Changes to an antibody Fv against 4-hydroxybenzoyl-CoA thioesterase

The target is 4-hydroxybenzoyl-CoA thioesterase from Actinomycetota: MSYVHTLRVRYGECDMQRVVFNANYFAYCDDAVDTWTRFALADELKKAGTTTDLHAVGFDFMLKTTQLTWHSPVKFGDTLDMKCEVSRWGNSSFDVAINGVVNGDSRFDAVITYVSVDPVTQRPAPIPTIVKEALSQ

The starting Fv, numbered sequentially along each chain: VH: QVHLQQSGAELMKPGASVKISCKATGYNIKKYDMEWVKQRPGHGLEWLGEIFPGPNEAHYNEKFKGKATFTTDTSSNTAYMQLSSLTSEDSAVYYCSRNDFHDGLAYWGQGTSVTVSS VL: DIVMTQATPSIPVTPGESVSISCRSNKSLVAFDGVTYLYWFLQRPGQSPRLLIFRASNRASGVPDRFSGSGSGTAFTLRISRVEAADVGIYFCLQSLDAVRTFGAGTKLELK

This is the structural model for those sequences.
């Protein structure tokens, strides 16, 4: 299953040539994954009495590595669609592949490695099954 | 059906190196980590480590660091483990294994016997 | 590393008996998500290990209901009711809470 996160590019995200600063692609990817995880787990979060707190369903995660490949610039005023899917499952880590698209044209690809962690100790912990199920839908 | 097919038995001399293959069918190896397990008679099962496909990043049990090296070839859907500087302690059956959604090692290769003769 | 102990190396059984196999860890296997990351495997003679029980008490697909797992924290039991000849082999516990997976030494189930 894939998830599409859509945003419109704003002035504050761009350089003097009206293209998105390289650093802001990481923020876009982070926003996409944060939104996706909460969307995919919405029913489980609701059962736990929250809309946002992943700790309530036994999940926390940290970014380990991001790889980004730029194909062509995303620009001020573009509507950016980020297609997200899990590309790798491990016991305590997983990869999210993101393809950023504007008007059907692929503008970048990212692969982000996340580590599932115990929110108290911050050590790696197994990915909860409900998370794997939710992100595989 | 997920299936892991390992290469055949190896008879090796001390000091040599051996490379064991694990060909996956029924899924794309990029989608799941591959793990390796050693079994000697009387020593049970020992986890050697795992490899993250794609970035080709391996994480080893400290006990076997420098002894085992993991790689993958995603174009042939095959994982590899190389054992270097073989000694009689390396005589064992070696398994490749993959986890499932339940974090169990649900899929196992048939095992590869390595015998190091003196 | 988390140490897994199976104190009993061998259990002789008669078909039709019920048996229990014990496994202990030197620290709790319960994660923040409330799940216990303890697994049971059977290795029949000449075969690869087969997953029987995942997350302490859940039977893997195709495993008969006469196999059951129980326990939490640091003490775990695999119960086999109405043992059959096909149940002969070595039973291993495994923890997957830590980054390094560790197995118990195994308990061999053999016919009298």
């Amino acid at each position: 299953m894939s998830y599409v996160h859509t945003l419109r590019v704003r002035y504050g995200e761009c350089d003097m040539q009206r293209v998105v600063f390289n650093a802001n692609y990481f923020a876009y990817c982070d926003d996409a994954v944060d939104t996706w995880t909460r969307f995919a787990l919405a029913d489980e979060l609701k059962k736990a009495g929250t809309t946002t707190d992943l700790h309530a369903v036994g999940f926390d995660f940290m970014l380990k590595t991001t790889q980004l490949t730029w194909h062509s610039p995303v620009k001020f005023g573009d509507t950016l669609d980020m297609k997200c899917e899990v590309s790798r499952w491990g016991n305590s880590s997983f990869d999210v592949a993101i393809n950023g698209v504007v008007n059907g044209d692929s503008r970048f690809d990212a692969v982000i490695t996340y580590v599932s962690v115990d929110p108290v100790t911050q050590r790696p912990a197994p990915i909860p099954t409900i998370v794997k199920e939710a992100l595989s839908q | 059906q997920v299936h892991l097919q390992q290469s055949g038995a190896e008879l090796m001399k001390p000091g040599a190196s051996v490379k064991i293959s694990c060909k996956a069918t029924g899924y794309n190896i990029k989608k799941y980590d591959m793990e390796w397990v050693k079994q000697r008679p009387g020593h049970g099962l020992e986890w050697l480590g795992e490899i993250f496909p794609g970035p080709n990043e391996a994480h080893y049990n400290e006990k076997f660091k420098g002894k085992a090296t993991f790689t993958t070839d995603t174009s042939s859907n095959t994982a590899y483990m190389q054992l270097s500087s073989l000694t009689s302690e390396d005589s064992a059956v070696y398994y490749c294994s993959r986890n499932d959604f339940h974090d169990g090692l649900a899929y196992w290769g048939q095992g590869t016997s390595v015998t190091v003769s003196s | 590393d988390i140490v897994m102990t199976q104190a009993t190396p061998s259990i002789p059984v008669t078909p039709g008996e019920s048996v229990s196999i014990s496994c202990r860890s030197n620290k709790s296997l319960v994660a923040f998500d409330g799940v216990t990351y303890l697994y049971w495997f059977l290795q029949r003679p000449g075969q690869s290990p087969r997953l029987l029980i995942f997350r302490a008490s859940n039977r893997a697909s195709g495993v008969p209901d006469r196999f059951s797992g129980s326990g939490s924290g640091t003490a775990f039991t695999l119960r086999i009711s109405r043992v059959e000849a096909a149940d002969v082999g070595i039973y291993f516990c495994l923890q997957s809470l830590d980054a390094v997976r560790t197995f118990g030494a195994g308990t061999k189930l053999e016919l009298k």

Nothing here is measured in the lab, and every structure and outcome is a computed prediction.

Step 1 makes the heavy-chain changes H102L and D103W to the starting design, the initial baseline. His102 grazes target Thr129, while Asp103 rests against target Asn91 and forms a salt bridge with target Lys132. Per the model, the pair probably impairs recognition of the target severely. No reliable pose emerges. Two hydrophobic side chains may fit poorly against this polar patch, though neither can be singled out. The baseline stays.

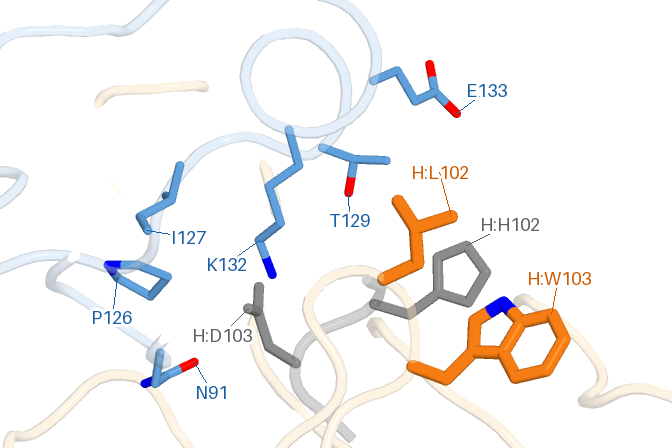
Heavy-chain D103W and H102L, overlaid on the earlier pose, with old side chains gray, new ones orange, and target residues, including Asn91, Thr129 and Lys132, blue. Only one of the repeated predictions is pictured each time, with dashes for its possible hydrogen bonds; the text counts only contacts that most of the models share.

Step 2 makes heavy-chain K30W. Lys30 only brushes target Ser87 and Arg88. With K30W in place, the binder is predicted to underperform the baseline by a wide margin. The model cannot place it with confidence, and such faint original contacts do not explain why. The change is dropped.

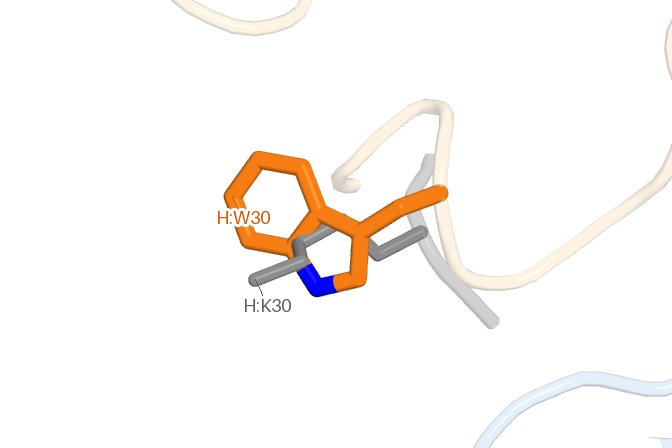
Heavy-chain K30W, with no target residue near enough to draw.

Step 3 makes heavy-chain P55M in CDR-H2, where Pro55 has no consistent contact with the target. P55M leaves the predicted hold on the target tighter than the baseline's. Met55 now lies against Gln67 on a target strand, so the longer, flexible side chain probably reaches surface that proline cannot cover. The gain comes even though heavy-chain Asp103 loses its salt bridge to target Lys132. P55M enters the baseline.

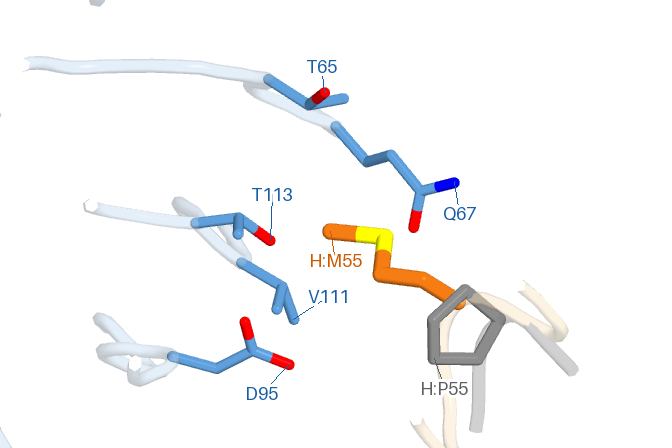
Heavy-chain P55M with target Thr65, Gln67, Asp95, Val111 and Thr113.

Step 4 makes light-chain F32G and Y37L, both in CDR-L1. Phe32 sits against target His55, Gly58, Pro119 and Val120, and Tyr37 against target Pro126. Per the model, these changes probably do heavy damage to recognition. The variant has no dependable pose. Glycine leaves nothing to fill the space of the phenyl ring, a plausible cause, but Y37L may contribute too. Neither is kept.

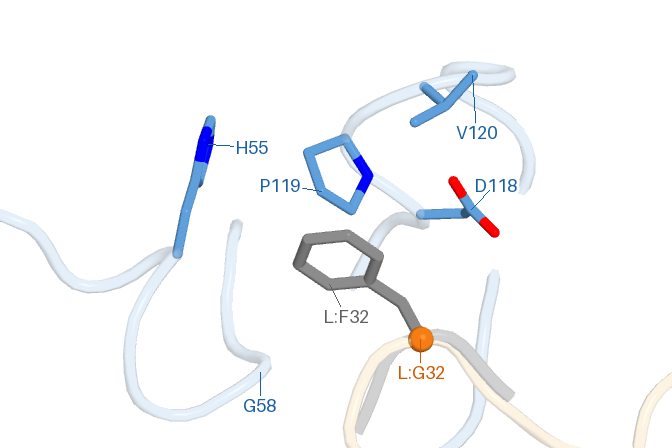
Light-chain F32G, overlaid on the earlier pose, with target His55, Gly58, Pro119 and Val120.

Step 5 makes heavy-chain Y32F and E57T. Tyr32 leans on target Trp89, and Glu57 forms a salt bridge with target Lys64. With both in place, the binder roughly matches the baseline in the prediction. Phe32 keeps the tryptophan contact, which apparently needs no hydroxyl. Thr57 makes no lasting contact, while the bridge from heavy-chain Asp103 to target Lys132 returns, perhaps offsetting that loss. The baseline is unchanged.

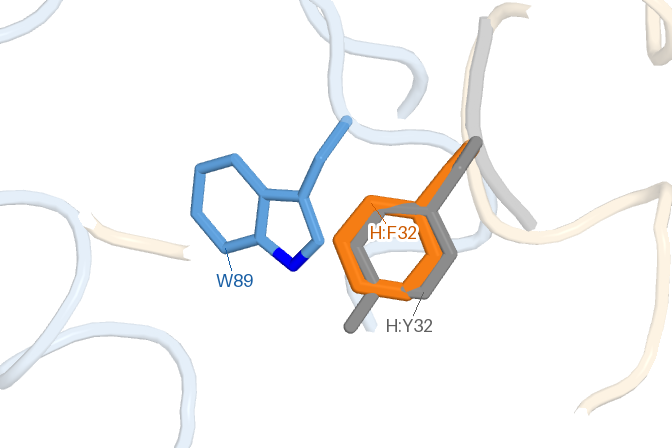
Heavy-chain Y32F with target Trp89.

Step 6 makes heavy-chain F52N in CDR-H2 and H102E in CDR-H3. Phe52 lies against target Arg88, and His102 at this point just skims target Glu133. Together the changes tighten the modelled hold relative to the baseline. Asn52 stays against target Arg88 and adds a hydrogen bond to target Asp95, whereas Glu102 finds no steady partner. A small amide may suit these charged strand residues better than a phenyl ring, although the two changes are not tested apart. Both are carried forward.

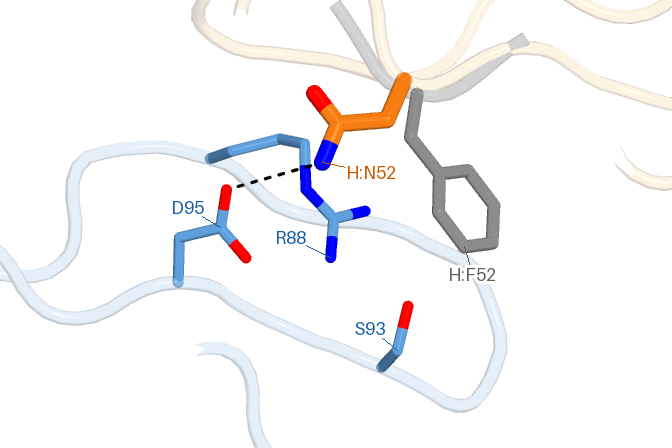
Heavy-chain F52N with target Arg88, Ser93 and Asp95.

Step 7 makes light-chain R55T and R101Y. Arg55, in CDR-L2, hydrogen-bonds to target Thr129, and Arg101, in CDR-L3, rests on target Asn91. Per the model, the pair probably weakens recognition greatly. Thr55 loses steady contact and Tyr101 hardly reaches target Asn91. Heavy-chain CDR-H2 gains contacts with target Arg88 and Thr65, but heavy-chain Tyr32 leaves target Trp89, and heavy-chain Asp33 loses its backbone hydrogen bond to that residue and its contact with target Gly90. The weakened light-chain contacts may underlie the decline, but the effects are entangled. Both changes are discarded.

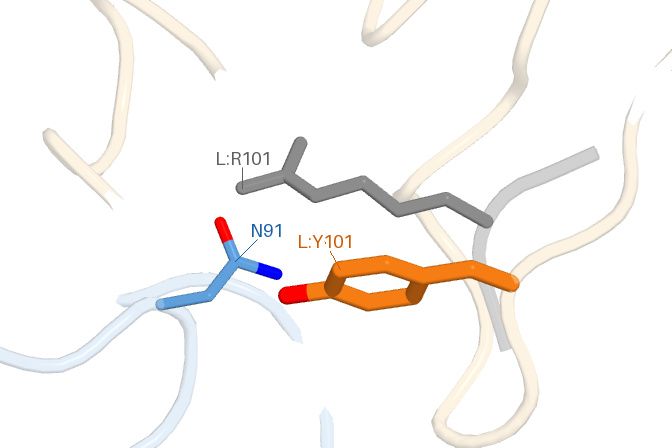
Light-chain R101Y with target Asn91.

Step 8 combines heavy-chain D33V and D100E with light-chain R101N. Asp33, in CDR-H1, forms a salt bridge with target Arg88, touches target Gly90 and shares a backbone hydrogen bond with target Trp89. Asp100 grazes target Lys132, and Arg101 meets target Asn91. With all three in place, the binder is expected to fall far short of the baseline. No trustworthy pose results. Valine cannot pair with the target arginine's charge, which makes it a suspect, though the other changes could share the blame. The baseline stands.

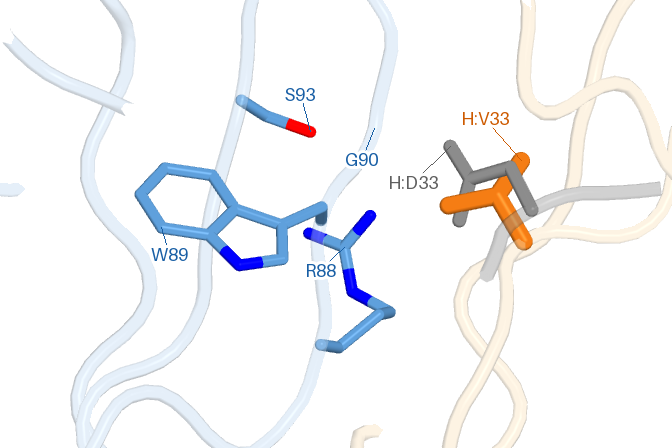
Heavy-chain D33V with target Arg88, Trp89, Gly90 and Ser93.

Step 9 combines heavy-chain N99F with light-chain L97Y and R101F. Asn99 lightly touches target Gly90 and Asn91, Leu97 sits on target Pro126, and Arg101 on target Asn91. The trio leaves the computed hold tighter than the baseline's. Phe99 now presses against both of those loop residues, while Tyr97 and Phe101 keep their predecessors' partners. The pose shifts: heavy-chain Met55 and Glu57 engage target Thr65, and heavy-chain Lys31, Tyr32 and Asp33 give up their backbone bonds or packing with target Trp89. Aromatic rings probably cover the target's loops more fully, but no single change can take the credit. All three join the baseline.

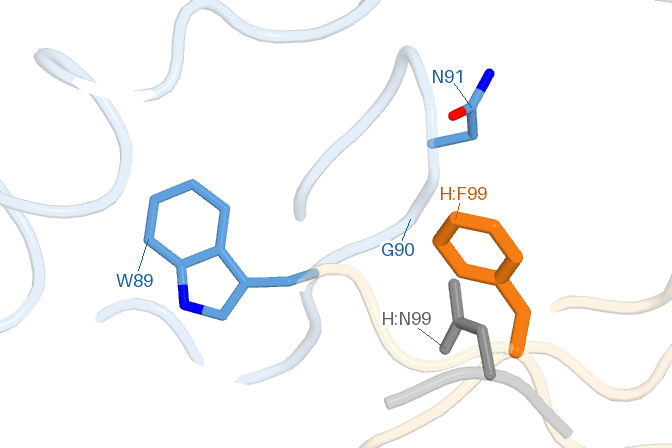
Heavy-chain N99F, with the old binder overlaid on the new pose, beside target Trp89, Gly90 and Asn91.

Step 10 makes heavy-chain N52Q and light-chain R55S. Asn52 contacts target Arg88 and hydrogen-bonds to target Asp95, while Arg55 now only brushes target Thr129. Per the model, recognition probably suffers badly. Gln52 bonds to target Arg88 and Ser93 instead of Asp95, and Ser55 has no stable contact. Despite new packing at target Thr66 and Pro128, heavy-chain Phe101 comes off target Ile127 and Thr129, and heavy-chain Glu57 stops packing against target Thr65. The longer amide may nudge the binder out of position, or the arginine may matter more than its faint contact suggests. Neither change is retained.

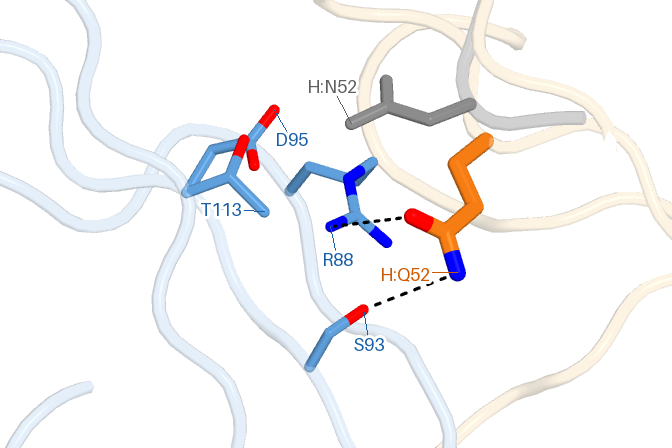
Heavy-chain N52Q with target Arg88, Ser93, Asp95 and Thr113.

Step 11 makes heavy-chain D33A alone. Asp33 lies against target Arg88 and forms a salt bridge with it. With D33A in place, the modelled binder greatly underperforms the baseline. It cannot be positioned reliably. This isolates the aspartate and, in line with step 8, suggests that the charge pair anchors the interface. Asp33 stays.

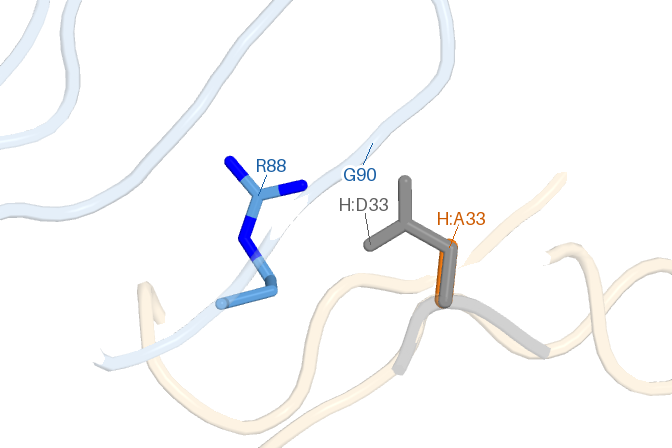
Heavy-chain D33A, overlaid on the earlier pose, with target Arg88 and Gly90.

Step 12 makes heavy-chain M55P, restoring the starting residue. Met55 now lies across target Thr65, Gln67 and Val111. M55P leaves the predicted hold much looser than the baseline's. Pro55 merely skims target Arg88, Asp95 and Thr113, and heavy-chain Glu57 loses its packing against target Thr65. As in step 3, methionine's reach across the strands seems to be what counts. Met55 stays.

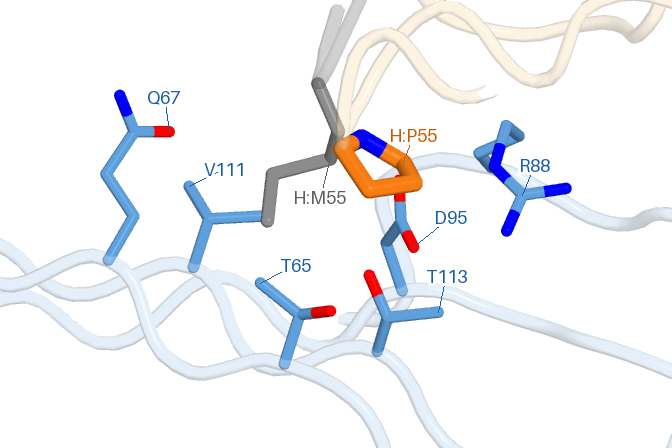
Heavy-chain M55P with target Thr65, Gln67, Arg88, Asp95, Val111 and Thr113.

Step 13 makes light-chain Y37K. Tyr37 rests on target Pro126. Per the model, Y37K probably leaves recognition intact. Lys37 meets the same proline, presumably with its aliphatic stem standing in for the ring. That tolerance hints that F32G mattered more in step 4, though leucine is never tested alone. The baseline keeps tyrosine.

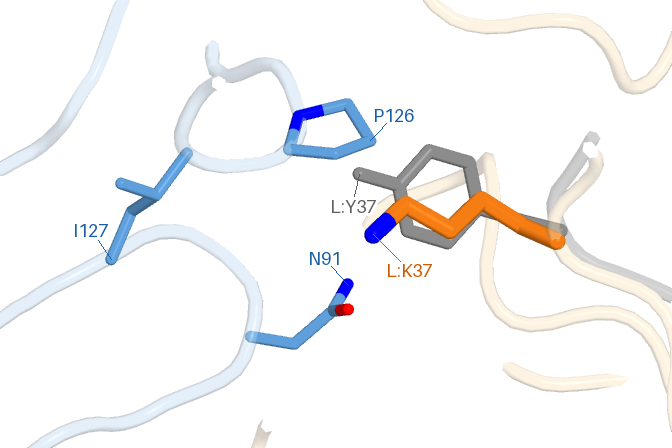
Light-chain Y37K with target Asn91, Pro126 and Ile127.

Step 14 makes heavy-chain E57D and light-chain Y97R. Glu57 touches and hydrogen-bonds to target Thr65, and Tyr97 covers target Pro126. With these in place, the binder is predicted to perform about as well as the baseline. Asp57 switches to a salt bridge with target Lys64, and Arg97 keeps the proline contact while adding a bridge to target Asp118. Light-chain Asp33 trades a hydrogen bond to target Thr129 for contact with target Pro128. The new charge pairs may only make up for the lost bonds. Neither change is adopted.

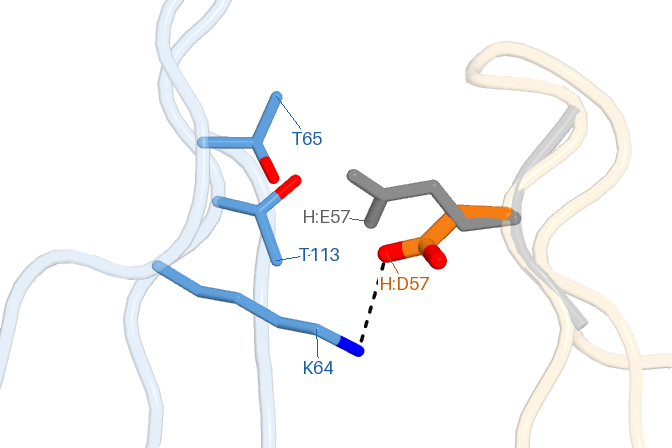
Heavy-chain E57D with target Lys64, Thr65 and Thr113.

The best design carries heavy-chain F52N, P55M, N99F and H102E with light-chain L97Y and R101F. It is predicted to be far better than the start, with a confidently modelled interface.

Its sequence: VH: QVHLQQSGAELMKPGASVKISCKATGYNIKKYDMEWVKQRPGHGLEWLGEINPGMNEAHYNEKFKGKATFTTDTSSNTAYMQLSSLTSEDSAVYYCSRFDFEDGLAYWGQGTSVTVSS VL: DIVMTQATPSIPVTPGESVSISCRSNKSLVAFDGVTYLYWFLQRPGQSPRLLIFRASNRASGVPDRFSGSGSGTAFTLRISRVEAADVGIYFCLQSYDAVFTFGAGTKLELK

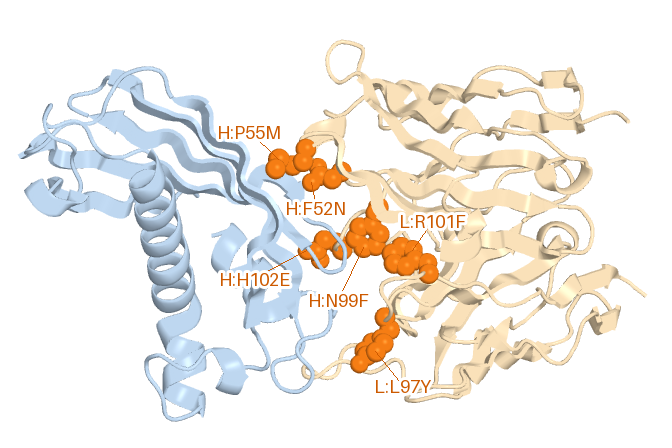
The final complex, with the target pale blue, the binder pale orange and side chains that differ from the start as orange spheres.

The predictions most clearly favor two heavy-chain residues, each tested alone: aspartate at 33 to pair with target Arg88, and a long, flexible methionine at 55 to cover target Thr65, Gln67 and Val111. Combined changes also support a short amide at heavy-chain 52 facing target Asp95, and phenylalanines at heavy-chain 99 and light-chain 101 around target Asn91. In the final model, light-chain Phe32 covers target Val57 and Gly58, light-chain Asp33 hydrogen-bonds to target Thr129, and heavy-chain Phe101 and Glu102 meet target Lys132 through packing and a salt bridge, respectively.

The predictions allow more freedom at heavy-chain 57, and at light-chain 37 and 97, where tyrosine or a long basic side chain can lie on target Pro126. Extra salt bridges do not guarantee a gain. They disfavor removing the acid at heavy-chain 33, proline at heavy-chain 55 and tryptophan at heavy-chain 30. With less certainty, because the changes come in pairs, they also disfavor hydrophobic residues at heavy-chain 102 and 103, glutamine at heavy-chain 52, glycine at light-chain 32 and small replacements for light-chain Arg55.